Substitutions in a minibinder against a putative tRNA methyltransferase

The target was a putative tRNA (cytidine(34)-2'-O)-methyltransferase from Verrucomicrobiota, or possibly one domain of it.

Target sequence: MLHVVLFQPEIAPNTGNVGRMCALTRSRLHLIHPLGFVINDRNLRRAGMDYWRSLDVHEHANWQAFRASSVAPKRLWLFTTKTQRTFWDVRFADEDGLVFGNEGSGAPDWLHDELHDGRVTIPHANPTLRSLNLSTAAGVATYEAFRQLSHPQPPA

Starting binder sequence: SNDEEFRELLYELVEDAEKAEDDDEMENQFFIIAYLLFRHGDSSAIDKELKDRMIKFMERYLKKKKQ

The two are predicted to dock like this:
């Protein structure tokens, strides 16, 4: 199982798409407040209420509450453009958390500091793009991590 | 585990993409599927049927976007 962690997401449709992907991949979704929207059917139309009702989703009052929670992953990867380490060059493991900053400002400096050694980037071919859409980044990351879990390295 | 678990997940992804009618949903699934084909299109997990359906979905999205 993988964990997808959205840090203070601002755009409801993006979170809805991430939720749909998490339902499909049977991943746990973590939402770190404050959100830029209210969680309801109207704001999350793309995922639909059927997906959202069956979704393994957890809301946390802040980052510290998330880190202290019994449902939170212990190993975290921060997806960011501020590193050269490509996400397909690392080895994802079961129960890993994939962390994404919000649409407006990404992850704050203190979060980059906390997760510094766990930072990875998704390379993109279009040099005019500064960053991927949140739901695209989360989807690509989760499918790569799940691919790796489906093809584990044999133990020594 | 093995190719079969990942292949099953990819078939579920493609079925979900083929049912998508919302432009933003289709666009999100287009980029995920494009990533999978670009990085892993020759993987044994992506069989001929799955690849053909992925490509057909991507062509449908691109045709719709040009309109």
């Amino acid at each position: 199982m993988l964990h997808v962690v959205l840090f203070q997401p601002e755009i409801a449709p993006n979170t809805g798409n991430v939720g749909r992907m998490c339902a499909l991949t049977r991943s746990r979704l973590h939402l770190i407040h404050p959100l830029g929207f209210v969680i309801n059917d109207r704001n999350l139309r793309r995922a639909g209420m059927d997906y959202w009702r069956s979704l393994d989703v957890h809301e946390h009052a802040n980052w510290q509450a998330f880190r202290a929670s019994s449902v939170a992953p212990k190993r975290l990867w921060l997806f960011t453009t501020k590193t050269q380490r490509t996400f397909w060059d690392v080895r994802f493991a079961d129960e890993d958390g994939l962390v994404f900053g919000n649409e407006g400002s990404g992850a704050p400096d203190w979060l980059h500091d906390e997760l510094h050694d766990g930072r990875v980037t998704i390379p993109h071919a279009n040099p005019t793009l500064r960053s991927l859409n949140l739901s695209t980044a989360a989807g690509v990351a989760t499918y790569e991590a799940f691919r790796q879990l489906s093809h584990p390295q044999p133990p020594a | 585990s093995n190719d079969e678990e990942f292949r099953e997940l990819l078939y579920e992804l493609v079925e979900d993409a083929e049912k998508a009618e919302d432009d933003d949903e289709m666009e999100n699934q287009f980029f995920i599927i494009a990533y999978l084909l670009f990085r892993h299109g020759d993987s044994s997990a992506i069989d001929k049927e799955l690849k053909d359906r992925m490509i057909k979905f991507m062509e449908r999205y691109l045709k719709k976007k040009k309109q």

All structures and effects described here came from computation, and none was measured in an experiment.

The first round changed the binder's aspartate 3 to lysine, which was predicted to weaken binding. Near the start of the first helix, Asp3 had rested against the target's His151 and hydrogen bonded to it. Lysine only grazed His151 and Ser150, and two distant contacts also disappeared, so the lost bond may have been just part of the cost.

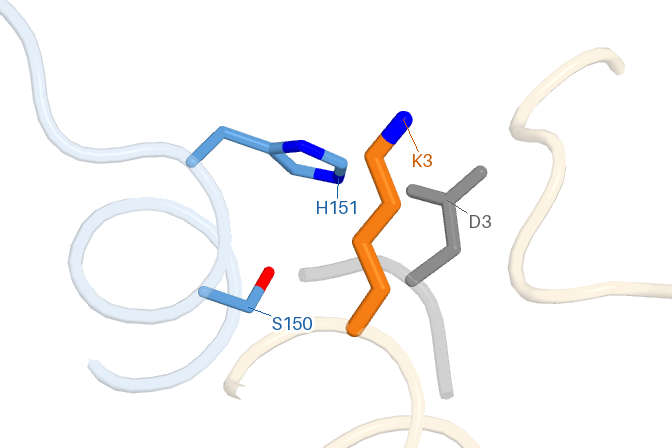
Aspartate 3 to lysine beside the target's Ser150 and His151, with the old side chain in gray, the new one in orange and target residues in blue. Throughout, dashed lines are the polar contacts of just the one model drawn; the description keeps to bonds found in a majority of the models.

Next came tyrosine 35 to phenylalanine, in the binder's second helix, and the modelled interface was essentially unchanged. Both rings lay against the target's Phe87, Trp88, Val140 and Glu144. Removing the hydroxyl removed a hydrogen bond to Glu144, which suggested that this bond added little to the ring's packing. Tyrosine stayed.

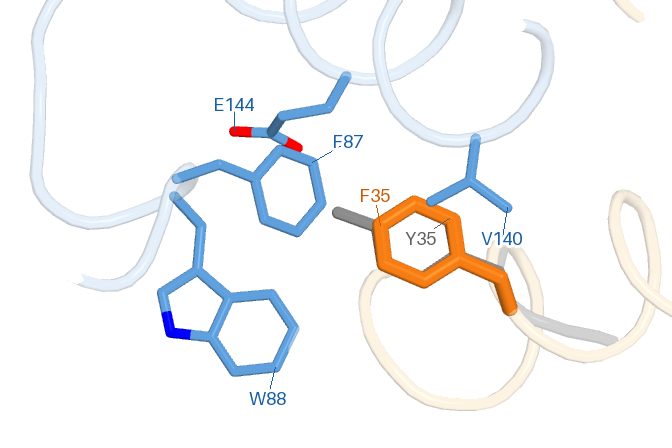
Tyrosine 35 to phenylalanine among the target's Phe87, Trp88, Val140 and Glu144.

Changing phenylalanine 6 to methionine was predicted to impair binding severely. From the first helix, Phe6 had leaned on the target's Arg147, and with methionine the binder could no longer be placed reliably. A flat aromatic ring pairs well with arginine, and a flexible chain was probably a poor replacement.

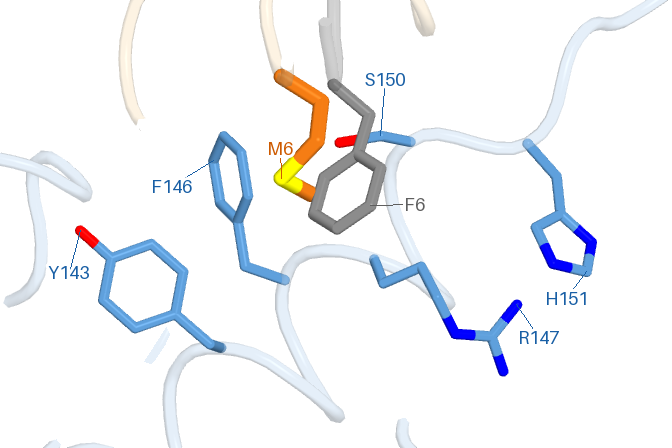
Phenylalanine 6 to methionine near the target's Tyr143, Phe146 and Arg147.

With leucine 36 to phenylalanine, the modelled interface deteriorated. The new ring kept leucine's contact with the target's Tyr143 and reached Glu144 too. However, the binder's Phe6 now touched Tyr143, while its Leu9 lost both Tyr143 and Thr25. The extra bulk in the second helix seemed to have disturbed the first.

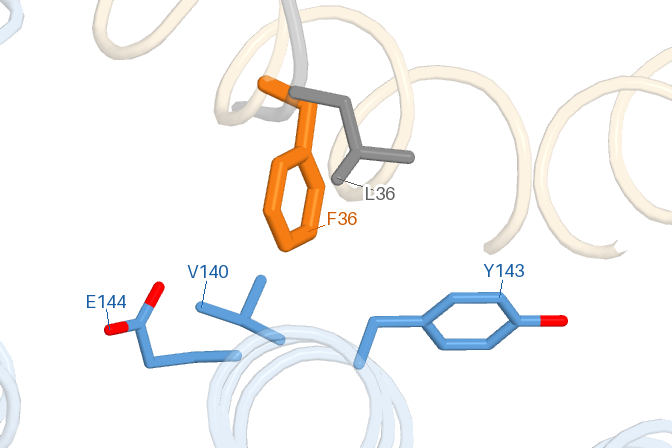
Leucine 36 to phenylalanine beside the target's Val140, Tyr143 and Glu144.

Leucine 13 to phenylalanine, in the first helix, was predicted to weaken binding greatly. Old and new side chains both sat against the target's Tyr143, so the contacts did not explain the drop. The ring may simply have fitted the space badly.

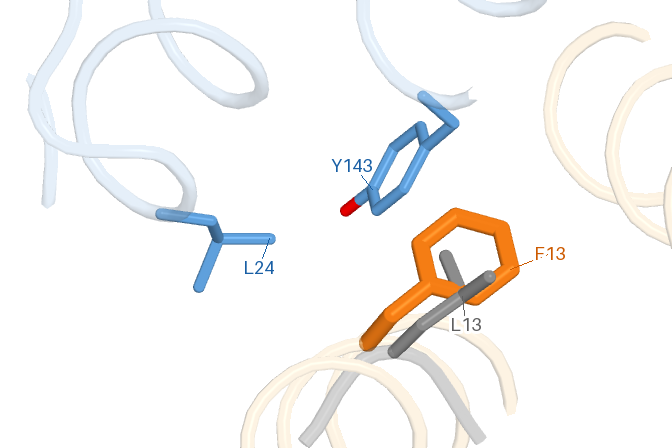
Leucine 13 to phenylalanine near the target's Leu24 and Tyr143.

At the binder's tip, serine 1 to histidine left predicted binding about where it was. Serine had formed a backbone hydrogen bond with the target's Ser150, whereas histidine only brushed that residue. This loose end apparently contributed little, and the starting sequence remained the best design so far.

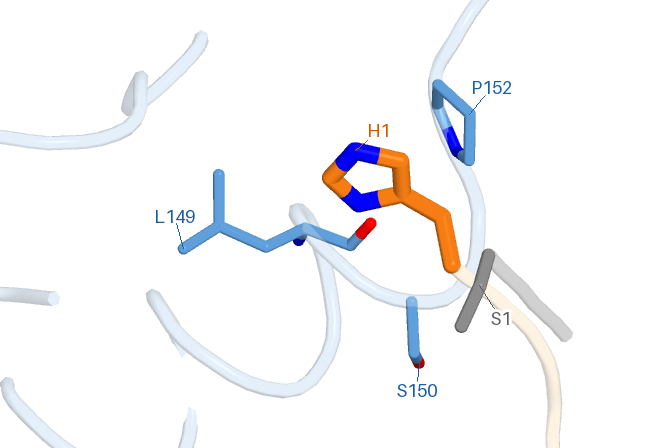
Serine 1 to histidine near the target's Leu149, Ser150 and Pro152.

Round seven changed histidine 40 to aspartate, and the modelled interface improved. At the end of the second helix, His40 had hydrogen bonded to the target's Glu144 and Arg147. Aspartate gave up both bonds but stayed against Arg147. Meanwhile the binder's Arg39 gained a salt bridge to Glu144, and its Phe38 reached Trp88. Arg39 also came close to the like-charged Arg147, an approach that a nearby negative charge could plausibly ease. Asp40 was carried forward.

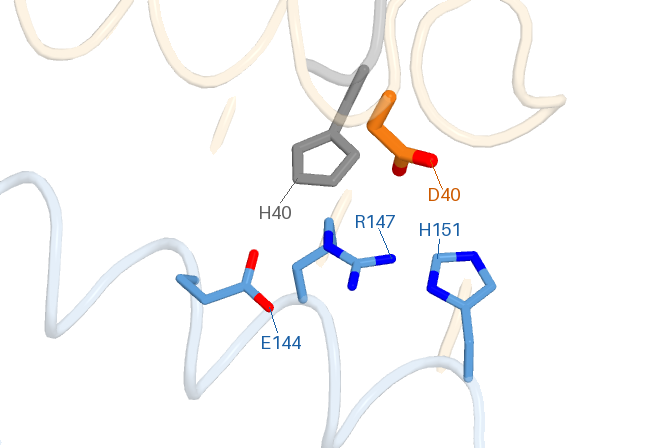
Histidine 40 to aspartate beside the target's Glu144, Arg147 and His151.

Taking that aspartate 40 to tyrosine was predicted to impair binding sharply. Tyrosine hydrogen bonded to Glu144 and Arg147, as histidine had, but the binder lost the Arg39 salt bridge, the Phe38 contact with Trp88 and a Phe6 contact with Ser150. Both rings tried here thus made bonds of their own, seemingly at their neighbours' expense.

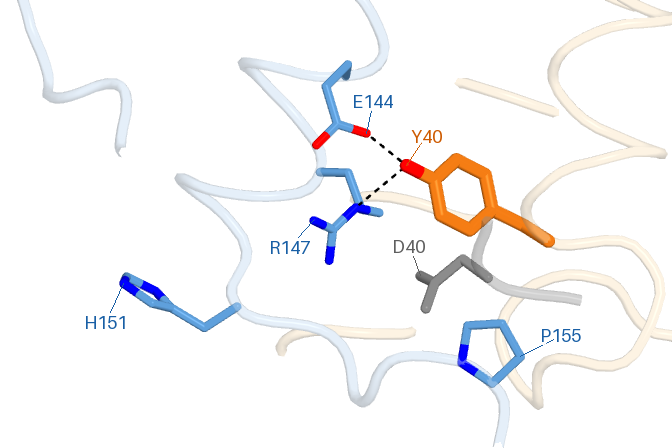
Aspartate 40 to tyrosine beside the target's Glu144, Arg147 and His151.

Leucine 13 to phenylalanine was then tried with Asp40 in place, and the modelled interface deteriorated badly. Once more the ring simply took over leucine's contact with Tyr143. The cause stayed unclear, but the preference for leucine had now held in two backgrounds.

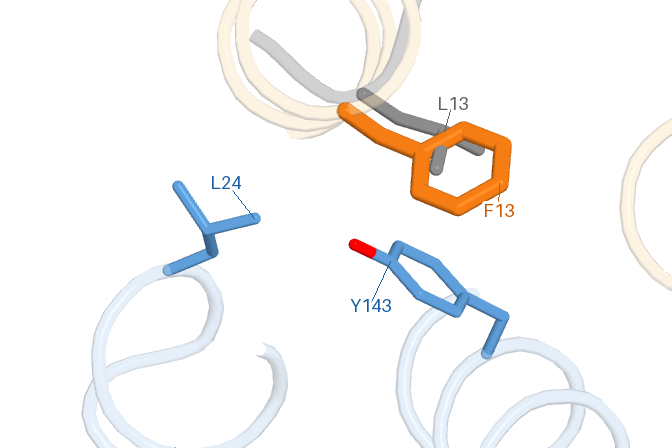
Leucine 13 to phenylalanine, with the target's Leu24 and Tyr143.

The substitution of phenylalanine 31 to serine was predicted to weaken binding by a wide margin. From the second helix, Phe31 had covered the target's Thr136, while serine scarcely reached Thr136 or Val140. A small polar side chain presumably left that surface exposed.

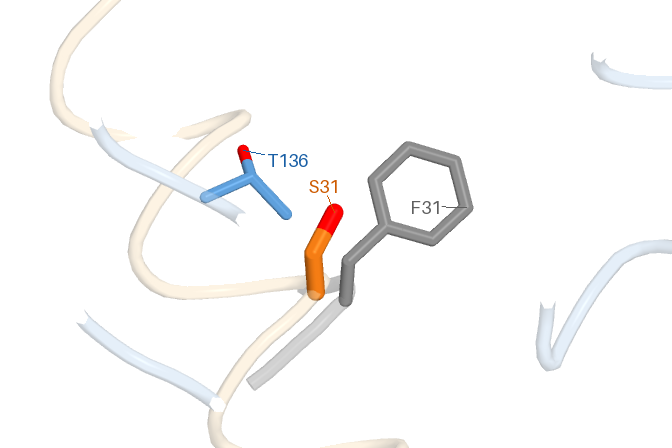
Phenylalanine 31 to serine beside the target's Thr136.

Round eleven combined isoleucine 32 to leucine with arginine 39 to histidine, and the pair was predicted to impair binding drastically. Ile32 had fitted against the target's Gly139 and Tyr143, while Arg39 had lain along Trp88 and Arg147 and bridged to Glu144. No dependable arrangement of the complex emerged afterwards. Either leucine's different branching or histidine's shorter, mostly neutral side chain could have been responsible, since neither was tried alone.

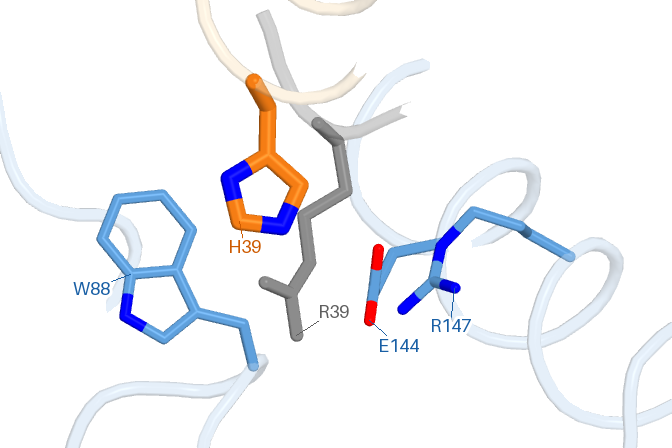
Arginine 39 to histidine near the target's Trp88, Glu144 and Arg147.

Another pair, glutamate 12 to arginine and phenylalanine 31 to histidine, was predicted to weaken binding. In the first helix, Glu12 had formed a salt bridge with Arg26 on a target loop. Arginine placed a like charge there instead, although it hydrogen bonded to the backbone of the target's Leu24. His31 still rested on Thr136, with a smaller, more polar ring. This round alone could not separate the two effects.

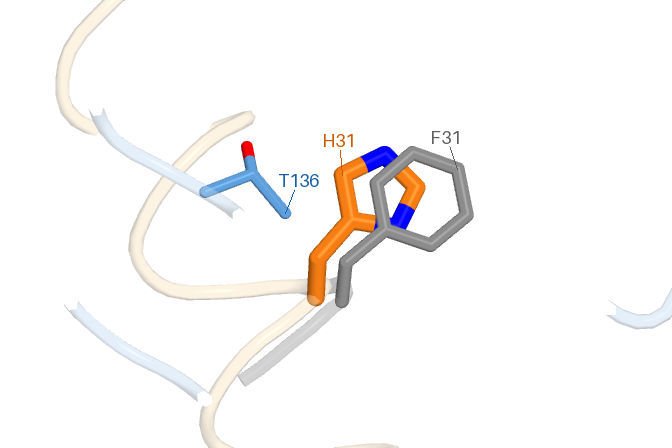
Phenylalanine 31 to histidine beside the target's Thr136.

When leucine 9 was changed to tryptophan, the modelled interface deteriorated steeply. Leu9, in the first helix, had nestled against the target's Thr25 and Phe146, and with tryptophan the binder's position became uncertain. The double ring was probably too large for that space.

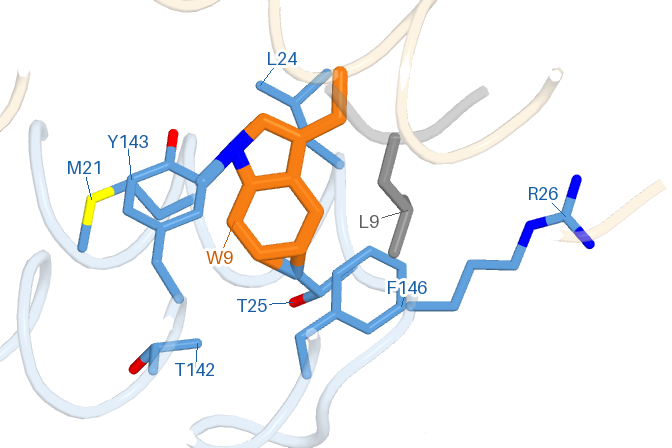
Leucine 9 to tryptophan near the target's Thr25, Tyr143 and Phe146.

Glutamate 25 to glutamine, early in the second helix, was predicted to strengthen binding. Glutamate had made a salt bridge with the target's Arg20, and glutamine lay against that arginine instead. The binder's Asp16 also regained a hydrogen bond to Tyr51, though that bond came and went without tracking the outcomes. Since Asp16 already paired with Arg20, a second acid may have been unnecessary, and a neutral amide is cheaper to bury. Gln25 joined Asp40 in the best design so far.

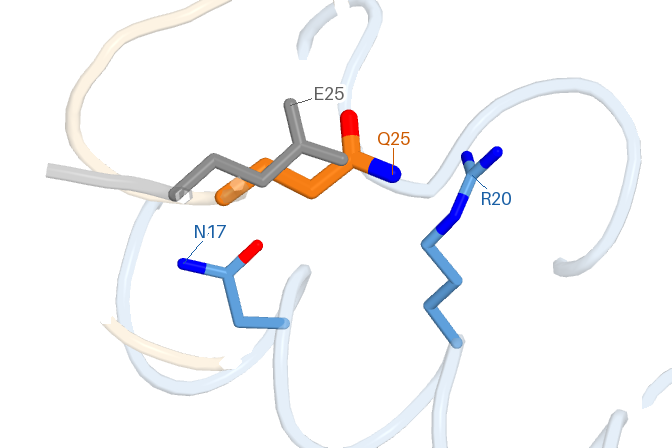
Glutamate 25 to glutamine beside the target's Asn17 and Arg20.

On its own, glutamate 12 to arginine made no appreciable difference to predicted binding, and it was not kept. The Arg26 salt bridge again gave way to a bond with the Leu24 backbone, while the binder's Leu9 picked up Thr25. These gains perhaps offset the repulsion. The result pointed to His31 as the likelier liability in round twelve, although the background now included Gln25.

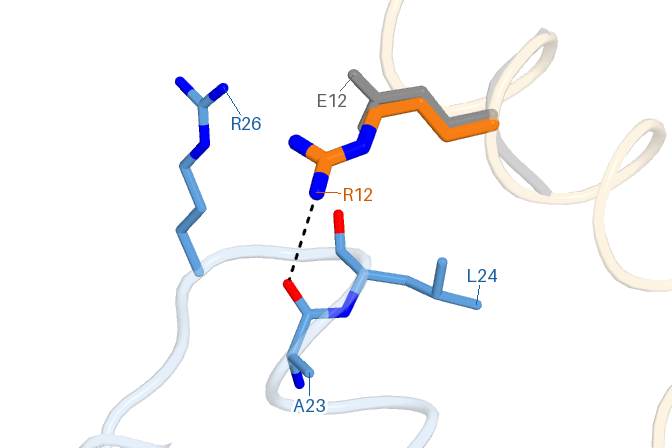
Glutamate 12 to arginine near the target's Ala23, Leu24 and Arg26.

Round sixteen paired aspartate 3 to glutamate with asparagine 28 to threonine, and the modelled interface improved. Asp3 by now only skimmed the target's Ser150 and His151, as did glutamate. In the second helix, Thr28 kept asparagine's packing and hydrogen bond with Ser135 but lost its bond to the Thr136 backbone. Elsewhere, the binder's Asp40 gained a salt bridge to Arg147, and Asp16 let go of Tyr51. The new bridge may have helped, but neither substitution could be credited separately. Both were kept.

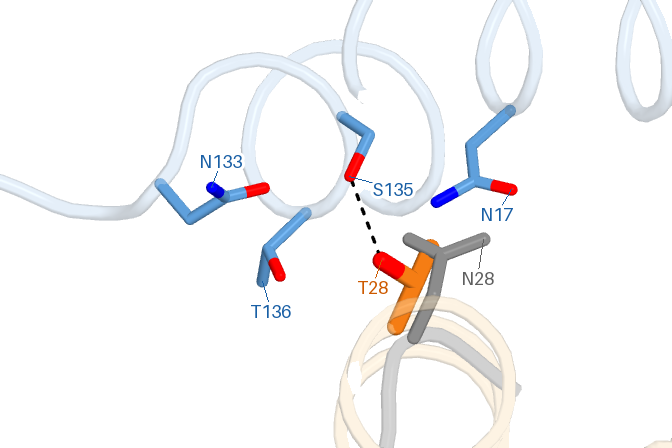
Asparagine 28 to threonine near the target's Asn133, Ser135 and Thr136.

That design was the best overall. It differed from the start by Glu3, Gln25, Thr28 and Asp40, had a confidently modelled interface, and was predicted to bind far more strongly.

Final binder sequence: SNEEEFRELLYELVEDAEKAEDDDQMETQFFIIAYLLFRDGDSSAIDKELKDRMIKFMERYLKKKKQ

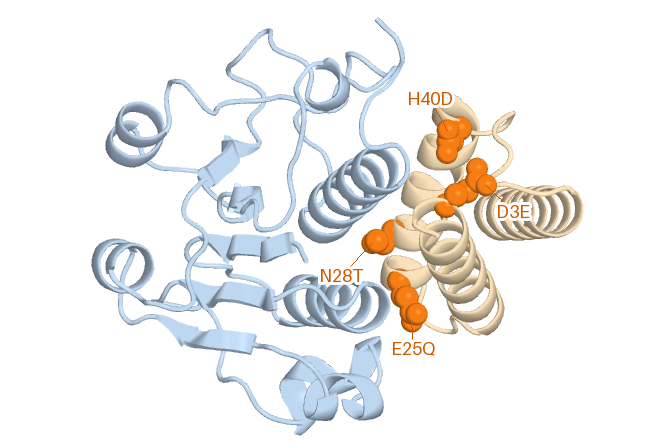
The final complex, with the target in pale blue, the binder in pale orange and the side chains that differ from the start as orange spheres.

So what did this target want from a binder? The predictions favored a closely fitted hydrophobic core, with the binder's Leu10, Leu13, Ile32 and Leu36 around the target's Tyr143, and Leu9 against Phe146. They favored phenylalanine at binder position 6, against Arg147, and at 31, over Thr136. At 35, either tyrosine or phenylalanine suited the patch around Phe87 and Trp88.

Around that core, the preferred design set the binder's Asp16, Asp22 and Asp40 against the target's Arg20, Arg46 and Arg147, and its Arg39 against Glu144. A neutral glutamine was favored at 25, while threonine at 28 and glutamate at 3 were supported only as a pair. Positions 1 and 12 tolerated the changes tried.

The predictions argued against larger aromatics at 9, 13 and 36, rings at 40, lysine at 3, giving up phenylalanine at 6 or 31, and changing Ile32 and Arg39 together. Overall, they favored preserving the core's shape and adjusting the polar residues at its edge, even at the cost of an individual hydrogen bond or salt bridge.